The target is a helix-turn-helix transcriptional regulator from Desulfovibrionaceae, possibly just one domain of the full protein. Its binding site spans several helices and adjoining loops, with small, mostly nonpolar residues at the centre and charged ones around the rim.

Target sequence: MFKSNIKKIMNEKKVTIRDAVEVSGLSSATIHKLRDDEGIAECRLSTLAKIGSALGVKTKRLYDEVEDRMVEKE

The binder is a nanobody, which starts as: QVQLQESGGGLVQAGGSLRLSCAASGNVRSIVLTGWYRQAPGKERELVASIQYWGSTDYADSVKGRFTISRDNAKNTVYLQMNSLKPEDTAVYYCAARLIDDPIVDPSGEGSYKYWGQGTQVTVSS

Modelled complex:
Amino acid sequence: MFKSNIKKIMNEKKVTIRDAVEVSGLSSATIHKLRDDEGIAECRLSTLAKIGSALGVKTKRLYDEVEDRMVEKE
Amino acid sequence: QVQLQESGGGLVQAGGSLRLSCAASGNVRSIVLTGWYRQAPGKERELVASIQYWGSTDYADSVKGRFTISRDNAKNTVYLQMNSLKPEDTAVYYCAARLIDDPIVDPSGEGSYKYWGQGTQVTVSS
Repeated sequence: MFKSNIKKIMNEKKVTIRDAVEVSGLSSATIHKLRDDEGIAECRLSTLAKIGSALGVKTKRLYDEVEDRMVEKE
Repeated sequence: QVQLQESGGGLVQAGGSLRLSCAASGNVRSIVLTGWYRQAPGKERELVASIQYWGSTDYADSVKGRFTISRDNAKNTVYLQMNSLKPEDTAVYYCAARLIDDPIVDPSGEGSYKYWGQGTQVTVSS
């Protein structure tokens, strides 16, 4: 299960969706999807790399892999 | 691909001011980060100031309060206003840019900037 950090990073850096659209060429719909946990899990890695570049962060900072809340592993 | 051309360097007395310009041409809409670096003789190149496409700025501690980075989007030009200049500011100043499709190798280092200008000499006399 993945958790998106994109909304948090955009807020911290004060990057608007309009700013990200303009520099990345991604649609606002795509950026909204990436800001959502289910949406980021379904995107191409190349799309994550593009938004990561637009935010000035490596792709691995854009998400966290979290355990399923029902899974008792470690 | 982009081309960067610095201008505005020269000789100035300590306490004086200069404004450096970095004019960008080519694929300028793809620029996500522009930085000014400087290199004094016998020293490593160091970041002076940077500006993100959304306007956020960052400065080396040694220049905070004296230097200001800004951008004029209509002219595709980034400026470095240098006030209260000191002999220690003497260096070649380089403009550098990272584009949207360039990989982030080192977010804090010069390795992420693929495009560099030729440099402009700034000399501050005591």

All structures and outcomes here are model predictions, and experiments could tell a different story. Numbering runs sequentially along each chain, without an antibody scheme. Every substitution is in the binder, and each variant is compared with the working design, the best one so far.

At the start, the binder's Val32 (CDR1) and Tyr53 (CDR2) rest on the target's Val23, while Trp54 of CDR2 lies against target Lys13, Val15, Asp19 and Leu55. In CDR3, Arg98 and Ile100 hydrogen-bond to target Ser53.

## Variant 1: positions 32, 53, 100 and 107

Changing valine 32 to leucine, tyrosine 53 to leucine, isoleucine 100 to valine and proline 107 to alanine gives a large predicted loss. The model cannot place this variant reliably, so only the old contacts offer clues. Val32 and Tyr53 cover the target's Val23, Ile100 sits against target Ser24, Lys50, Ser53 and Ala54, and Pro107 has no steady partner. Reshaping so much of the central packing may spoil the fit.

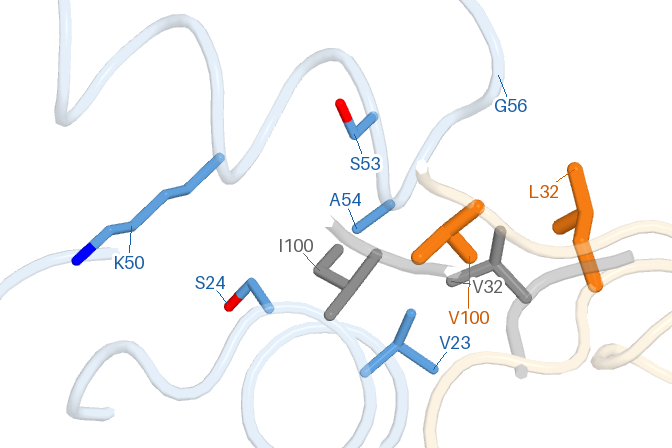
Positions 100 (isoleucine to valine) and 32 (valine to leucine) near target Val23, Ser53 and Ala54, with old side chains gray, new ones orange and target residues blue. In every panel, a dashed line is a polar contact in that particular model; the text follows the consensus of the predictions, so the two can differ.

## Variant 2: positions 29, 53, 101 and 107

With arginine 29 to isoleucine, tyrosine 53 to isoleucine, aspartate 101 to phenylalanine and proline 107 to methionine, the nanobody is far less likely to bind, by the model. No convincing complex forms. Isoleucine cannot reproduce Tyr53's hydrogen bond to the backbone of target Ala54, nor phenylalanine Asp101's salt bridge to target Lys50, though neither change is tested alone.

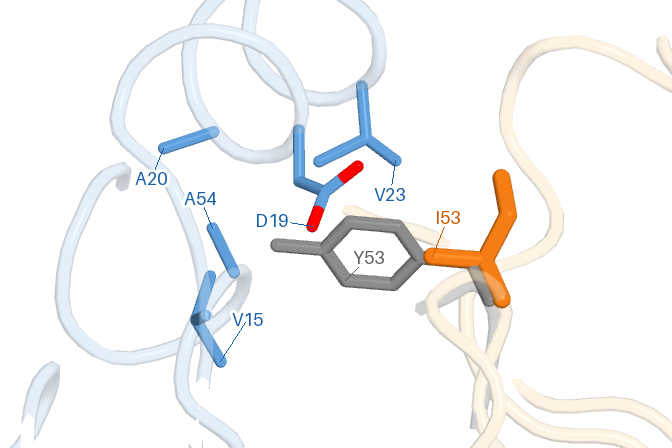
Tyrosine 53 to isoleucine, overlaid on the earlier pose near target Asp19, Val23 and Ala54.

## Variant 3: positions 32, 99, 100 and 102

Valine 32 to threonine, leucine 99 to phenylalanine, isoleucine 100 to valine and aspartate 102 to serine are together expected to reduce affinity sharply. The binding mode becomes uncertain. Threonine brings a hydroxyl to a nonpolar contact with target Val23. Leu99 and Asp102 only graze target Ser53, so any effect from them may come through the shape of CDR3.

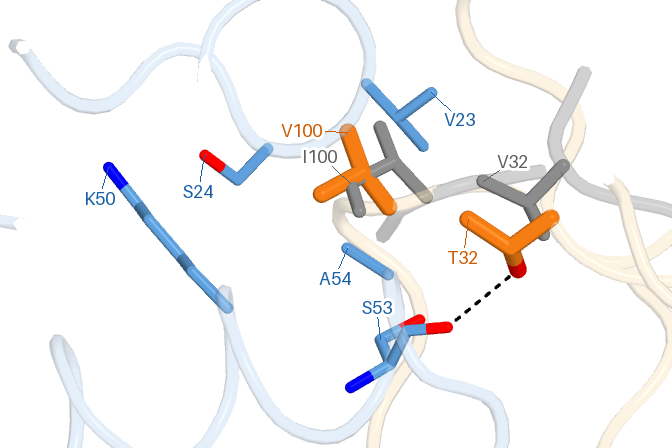
Isoleucine 100 to valine and valine 32 to threonine, beside target Val23, Ser53 and Ala54.

## Variant 4: positions 30, 53, 98 and 100

The combination of serine 30 to glutamine, tyrosine 53 to leucine, arginine 98 to aspartate and isoleucine 100 to proline is predicted to be strongly deleterious. There is no dependable pose to inspect. In the working design, Arg98 bonds to the side chain and backbone of target Ser53, and Ile100 holds the same serine through its own backbone. Aspartate is short and oppositely charged, and proline lacks a backbone NH, so that network probably suffers.

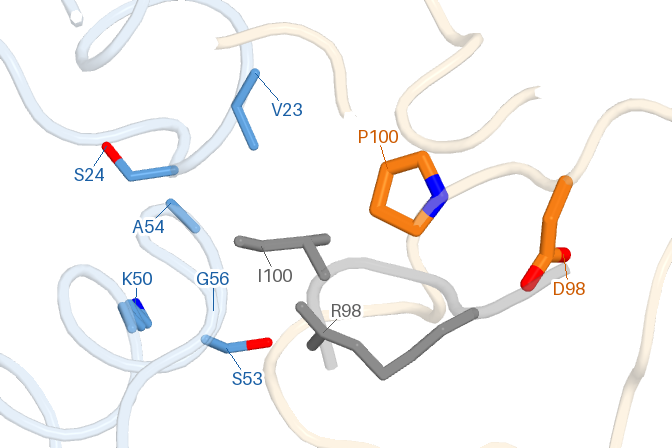
Isoleucine 100 to proline and arginine 98 to aspartate, around target Lys50, Ser53 and Ala54.

## Variant 5: positions 29, 31 and 100

Arginine 29 to lysine, isoleucine 31 to aspartate and isoleucine 100 to asparagine make what is expected to be a much weaker binder. The model finds no settled placement. Arg29 and Ile31 only brush target Val23, but aspartate adds negative charge near target Asp19 and Glu22. Asparagine, meanwhile, is a polar replacement for a well-packed hydrocarbon. Either could be costly.

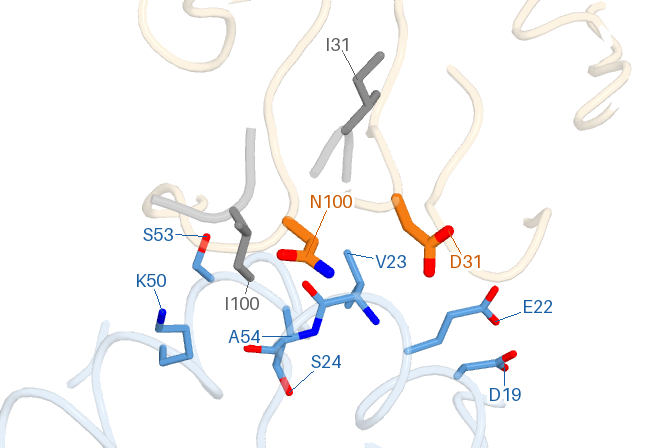
Isoleucine 100 to asparagine and isoleucine 31 to aspartate, superimposed on the earlier pose by target Glu22, Val23 and Ser53.

## Variant 6: position 107

Proline 107 to aspartate is predicted to be beneficial. Where the proline had no lasting contact, the aspartate forms a salt bridge with the target's Arg61. An acid suits this basic edge of the site, and because the substitution comes alone, the gain belongs to it. This becomes the working design.

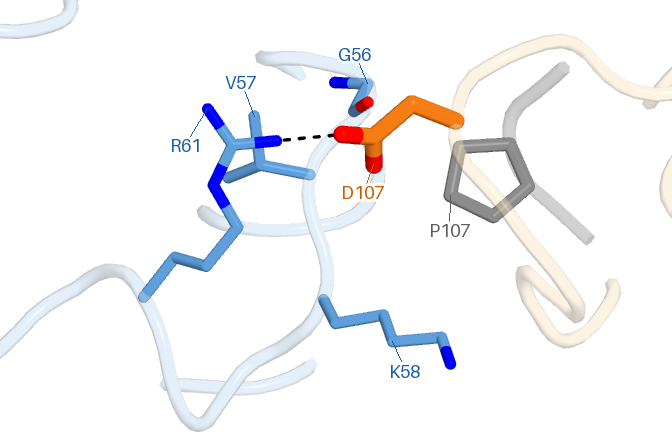
Proline 107 to aspartate, next to target Lys58 and Arg61.

## Variant 7: positions 99, 100, 104 and 107

Taking leucine 99 to glutamine, isoleucine 100 to leucine, isoleucine 104 to asparagine and aspartate 107 to glutamine brings a steep predicted loss. The complex is too uncertain to read. Glutamine removes the charge that pairs with target Arg61, asparagine makes the contact with target Gly56 and Val57 polar, and leucine alters the branching at the centre. Any of these could contribute.

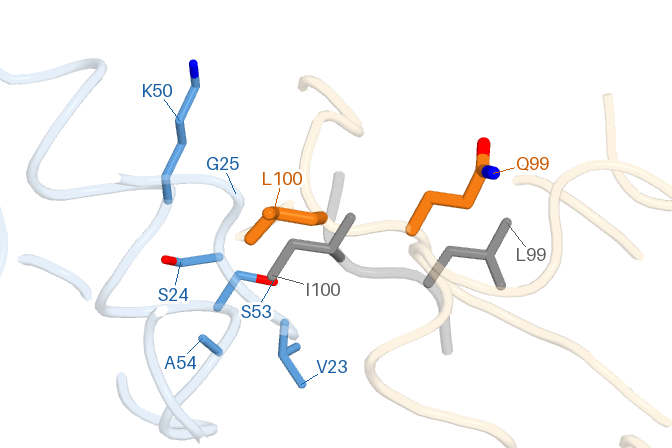
Isoleucine 100 to leucine and leucine 99 to glutamine, near target Val23, Lys50 and Ser53.

## Variant 8: positions 100, 101 and 103

Isoleucine 100 to valine, aspartate 101 to glutamate and proline 103 to tyrosine are expected to reduce affinity. The shorter Val100 keeps its backbone bond to target Ser53 but no longer reaches target Val23, and Glu101 drops the salt bridge to target Lys50. Tyr103 gains a contact with target Ala49. At the target's Lys58, the binder's Val105 loses a backbone hydrogen bond, while Ile104 gains packing and Asp107 a salt bridge. The trade is unfavorable overall, with no single clear cause.

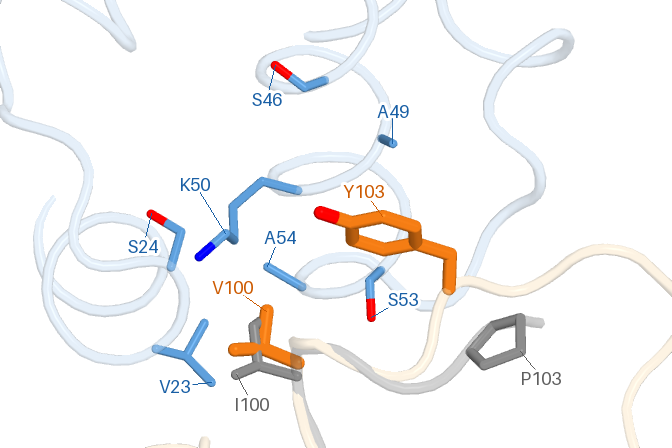
Isoleucine 100 to valine and proline 103 to tyrosine, alongside target Ala49, Lys50 and Ser53.

## Variant 9: positions 53, 98, 102 and 107

After tyrosine 53 to phenylalanine, arginine 98 to leucine, aspartate 102 to glutamate and aspartate 107 to glutamate, binding is much less likely, by the model. No trustworthy pose emerges. Phenylalanine keeps a ring that could rest on target Val23, and both glutamates keep their charge. Leucine, however, cannot make Arg98's hydrogen bonds to target Ser53, which makes it the leading suspect.

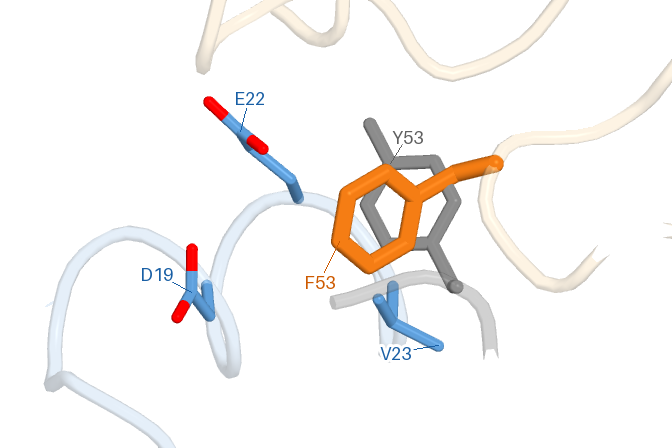
Tyrosine 53 to phenylalanine, facing target Asp19, Glu22 and Val23.

## Variant 10: positions 30, 100 and 101

Serine 30 to glycine, isoleucine 100 to valine and aspartate 101 to glutamate add up to a predicted loss. Position 30 has no steady contact before or after. Val100 stays on target Val23, Ser53 and Ala54, but both it and Glu101 let go of target Lys50. Losing that lysine with nothing in return may explain the result.

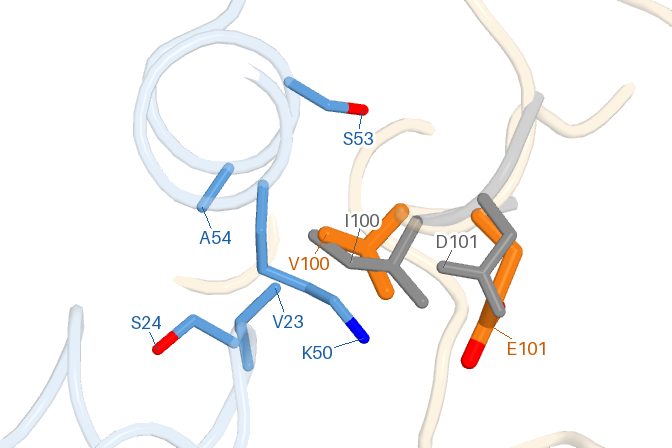
Isoleucine 100 to valine and aspartate 101 to glutamate, by target Lys50, Ser53 and Ala54.

## Variant 11: positions 30, 52, 100 and 113

Serine 30 to glycine, glutamine 52 to phenylalanine, isoleucine 100 to valine and tyrosine 113 to phenylalanine are expected to enhance affinity. The contacts do not show why. Gly30 and Phe52 pick up only glancing touches, on target Val23 and Gly56 respectively, and position 113 stays off the interface. Val100 retains only target Ser53 and Ala54. The binder also loses Trp54's packing on target Asp19, Val105's bond to target Lys58 and Asp107's bridge to target Arg61.

Compared with variant 10, this one keeps Asp101 and adds the phenylalanines, so the difference lies among those positions. All four substitutions enter the working design.

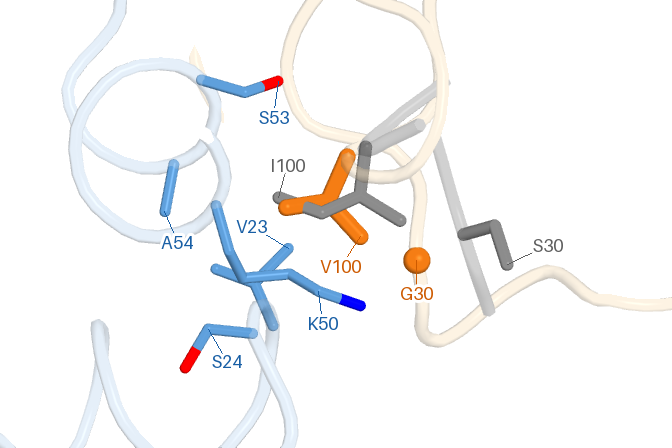
Isoleucine 100 to valine and serine 30 to glycine, near target Val23, Ser53 and Ala54.

## Variant 12: position 101

On its own, aspartate 101 to glutamate is predicted to be neutral. The longer acid gives up the salt bridge to target Lys50, while Val100 regains target Val23. The bridge therefore looks dispensable in this background, which cautions against blaming it alone for earlier losses. The working design is unchanged.

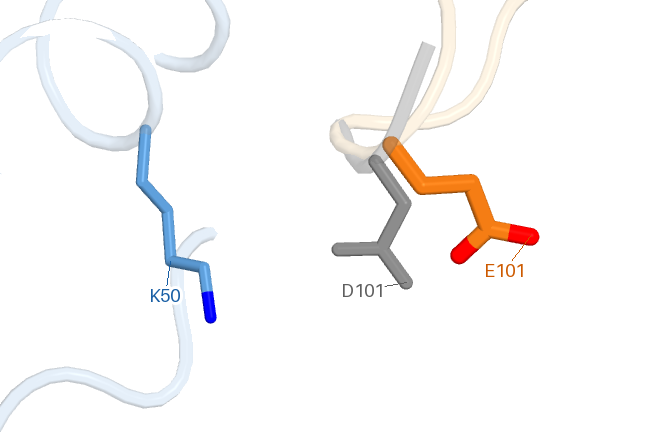
Aspartate 101 to glutamate, opposite target Lys50.

## Variant 13: positions 33, 101 and 103

Leucine 33 to valine, aspartate 101 to glutamate and proline 103 to tyrosine yield a predicted gain. Position 33 has no steady contact either way, and Glu101 again leaves target Lys50. Tyr103 lays its ring on target Ala49, which the proline did not engage, while Tyr53 adds target Val15 and Val100 adds target Val23.

Since Glu101 alone was neutral, the benefit probably comes from Tyr103, Val33 or both. Tyr103 also appeared in the less favorable variant 8, so context seems to matter. All three substitutions join the working design, in which Asp107 again pairs with target Arg61.

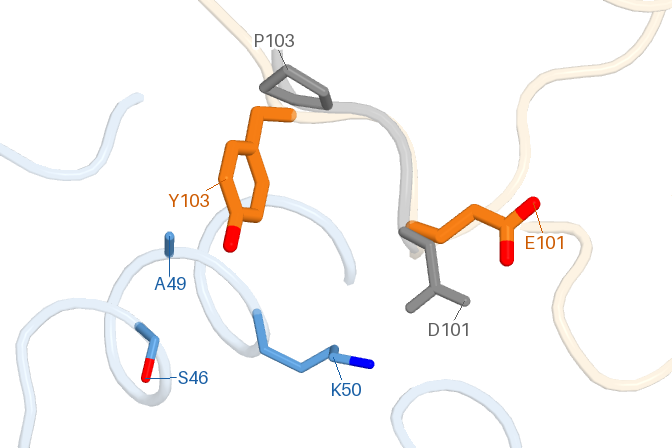
Proline 103 to tyrosine and aspartate 101 to glutamate, beside target Ser46, Ala49 and Lys50.

## Variant 14: positions 29, 53, 106 and 107

Arginine 29 to tyrosine, tyrosine 53 to leucine, aspartate 106 to glycine and aspartate 107 to arginine are predicted to be highly deleterious. The nanobody no longer docks convincingly. Leucine lacks the ring and hydroxyl with which Tyr53 engages target Val15, Asp19, Val23 and Ala54. The other CDR3 changes turn an acidic stretch positive, which probably repels target Lys58 and Arg61.

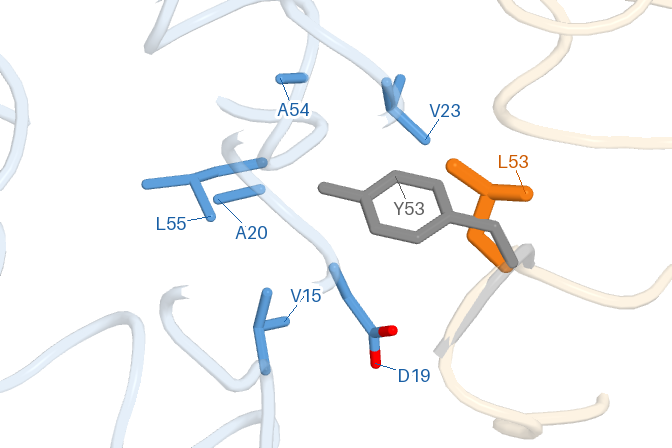
Tyrosine 53 to leucine, laid over the earlier pose among target Val15, Asp19, Val23 and Ala54.

## Variant 15: positions 29, 31, 103 and 107

With arginine 29 to lysine, isoleucine 31 to leucine, tyrosine 103 to leucine and aspartate 107 to asparagine, the design is expected to be a weaker binder. The CDR1 residues keep their faint contacts, but Leu103 loses target Ala49. Asn107 merely skims target Lys58, giving up the aspartate's backbone bond and packing there and its bridge to target Arg61. Asparagine is nearly the same shape as aspartate, which suggests that charge sustains those contacts.

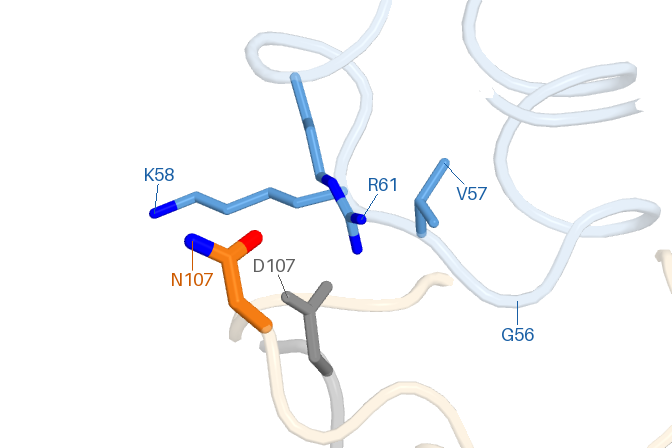
Aspartate 107 to asparagine, near target Lys58 and Arg61.

## Variant 16: positions 30, 98, 104 and 107

Glycine 30 to serine, arginine 98 to glutamine, isoleucine 104 to threonine and aspartate 107 to lysine leave the nanobody far less likely to bind, by the model. Its placement is unresolved. Glutamine may be too short to hold target Ser53, threonine offers less nonpolar surface to target Gly56, and lysine faces like charges on target Lys58 and Arg61.

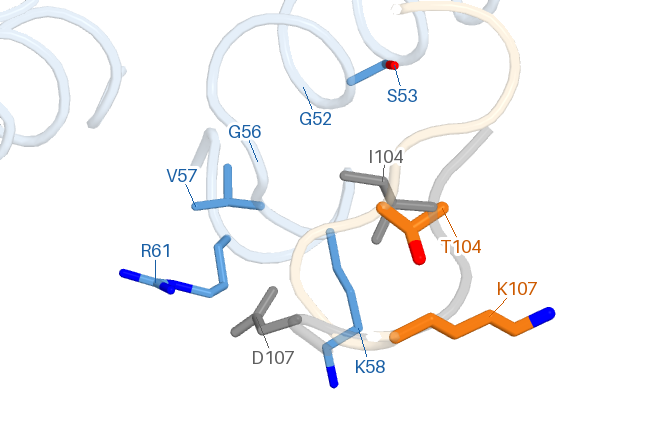
Aspartate 107 to lysine and isoleucine 104 to threonine, mapped onto the earlier pose by target Gly56, Lys58 and Arg61.

## What the target wants

The best design is variant 13: QVQLQESGGGLVQAGGSLRLSCAASGNVRGIVVTGWYRQAPGKERELVASIFYWGSTDYADSVKGRFTISRDNAKNTVYLQMNSLKPEDTAVYYCAARLVEDYIVDDSGEGSFKYWGQGTQVTVSS

It carries Gly30, Val33, Phe52, Val100, Glu101, Tyr103, Asp107 and Phe113. It is expected to be a much stronger binder than the starting nanobody, although its modelled interface is only moderately confident.

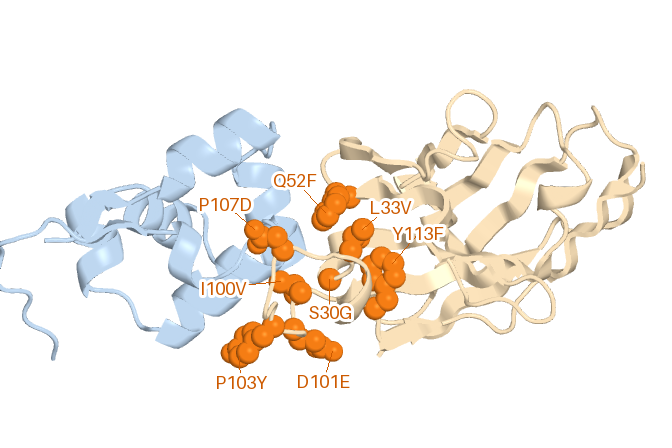
The final complex, with the target pale blue, the binder pale orange and side chains that differ from the start as orange spheres.

At the centre, the predictions favor a hydrogen-bond anchor on target Ser53, supplied by Arg98 and the backbones of Val100 and Asp102. Around it they favor nonpolar packing: valine or isoleucine at binder position 100 against target Val23 and Ala54, Val32 on target Ala54, and Ile104 on target Gly56. The aromatic Tyr53 and Trp54 cover the patch around target Val15, with Tyr53 also bonding to the backbone of target Ala54.

At the rim, the best-supported choice is aspartate at position 107, facing target Lys58 and Arg61. Tyr103 on target Ala49 appears useful in the final background, while the salt bridge to target Lys50 seems optional.

The predictions argue against replacing Tyr53 or Arg98, putting polar residues at positions 32, 100 or 104, and bringing positive charge to position 107. Each of these was tried only alongside other substitutions, so they are cautions drawn from recurring patterns and chemistry.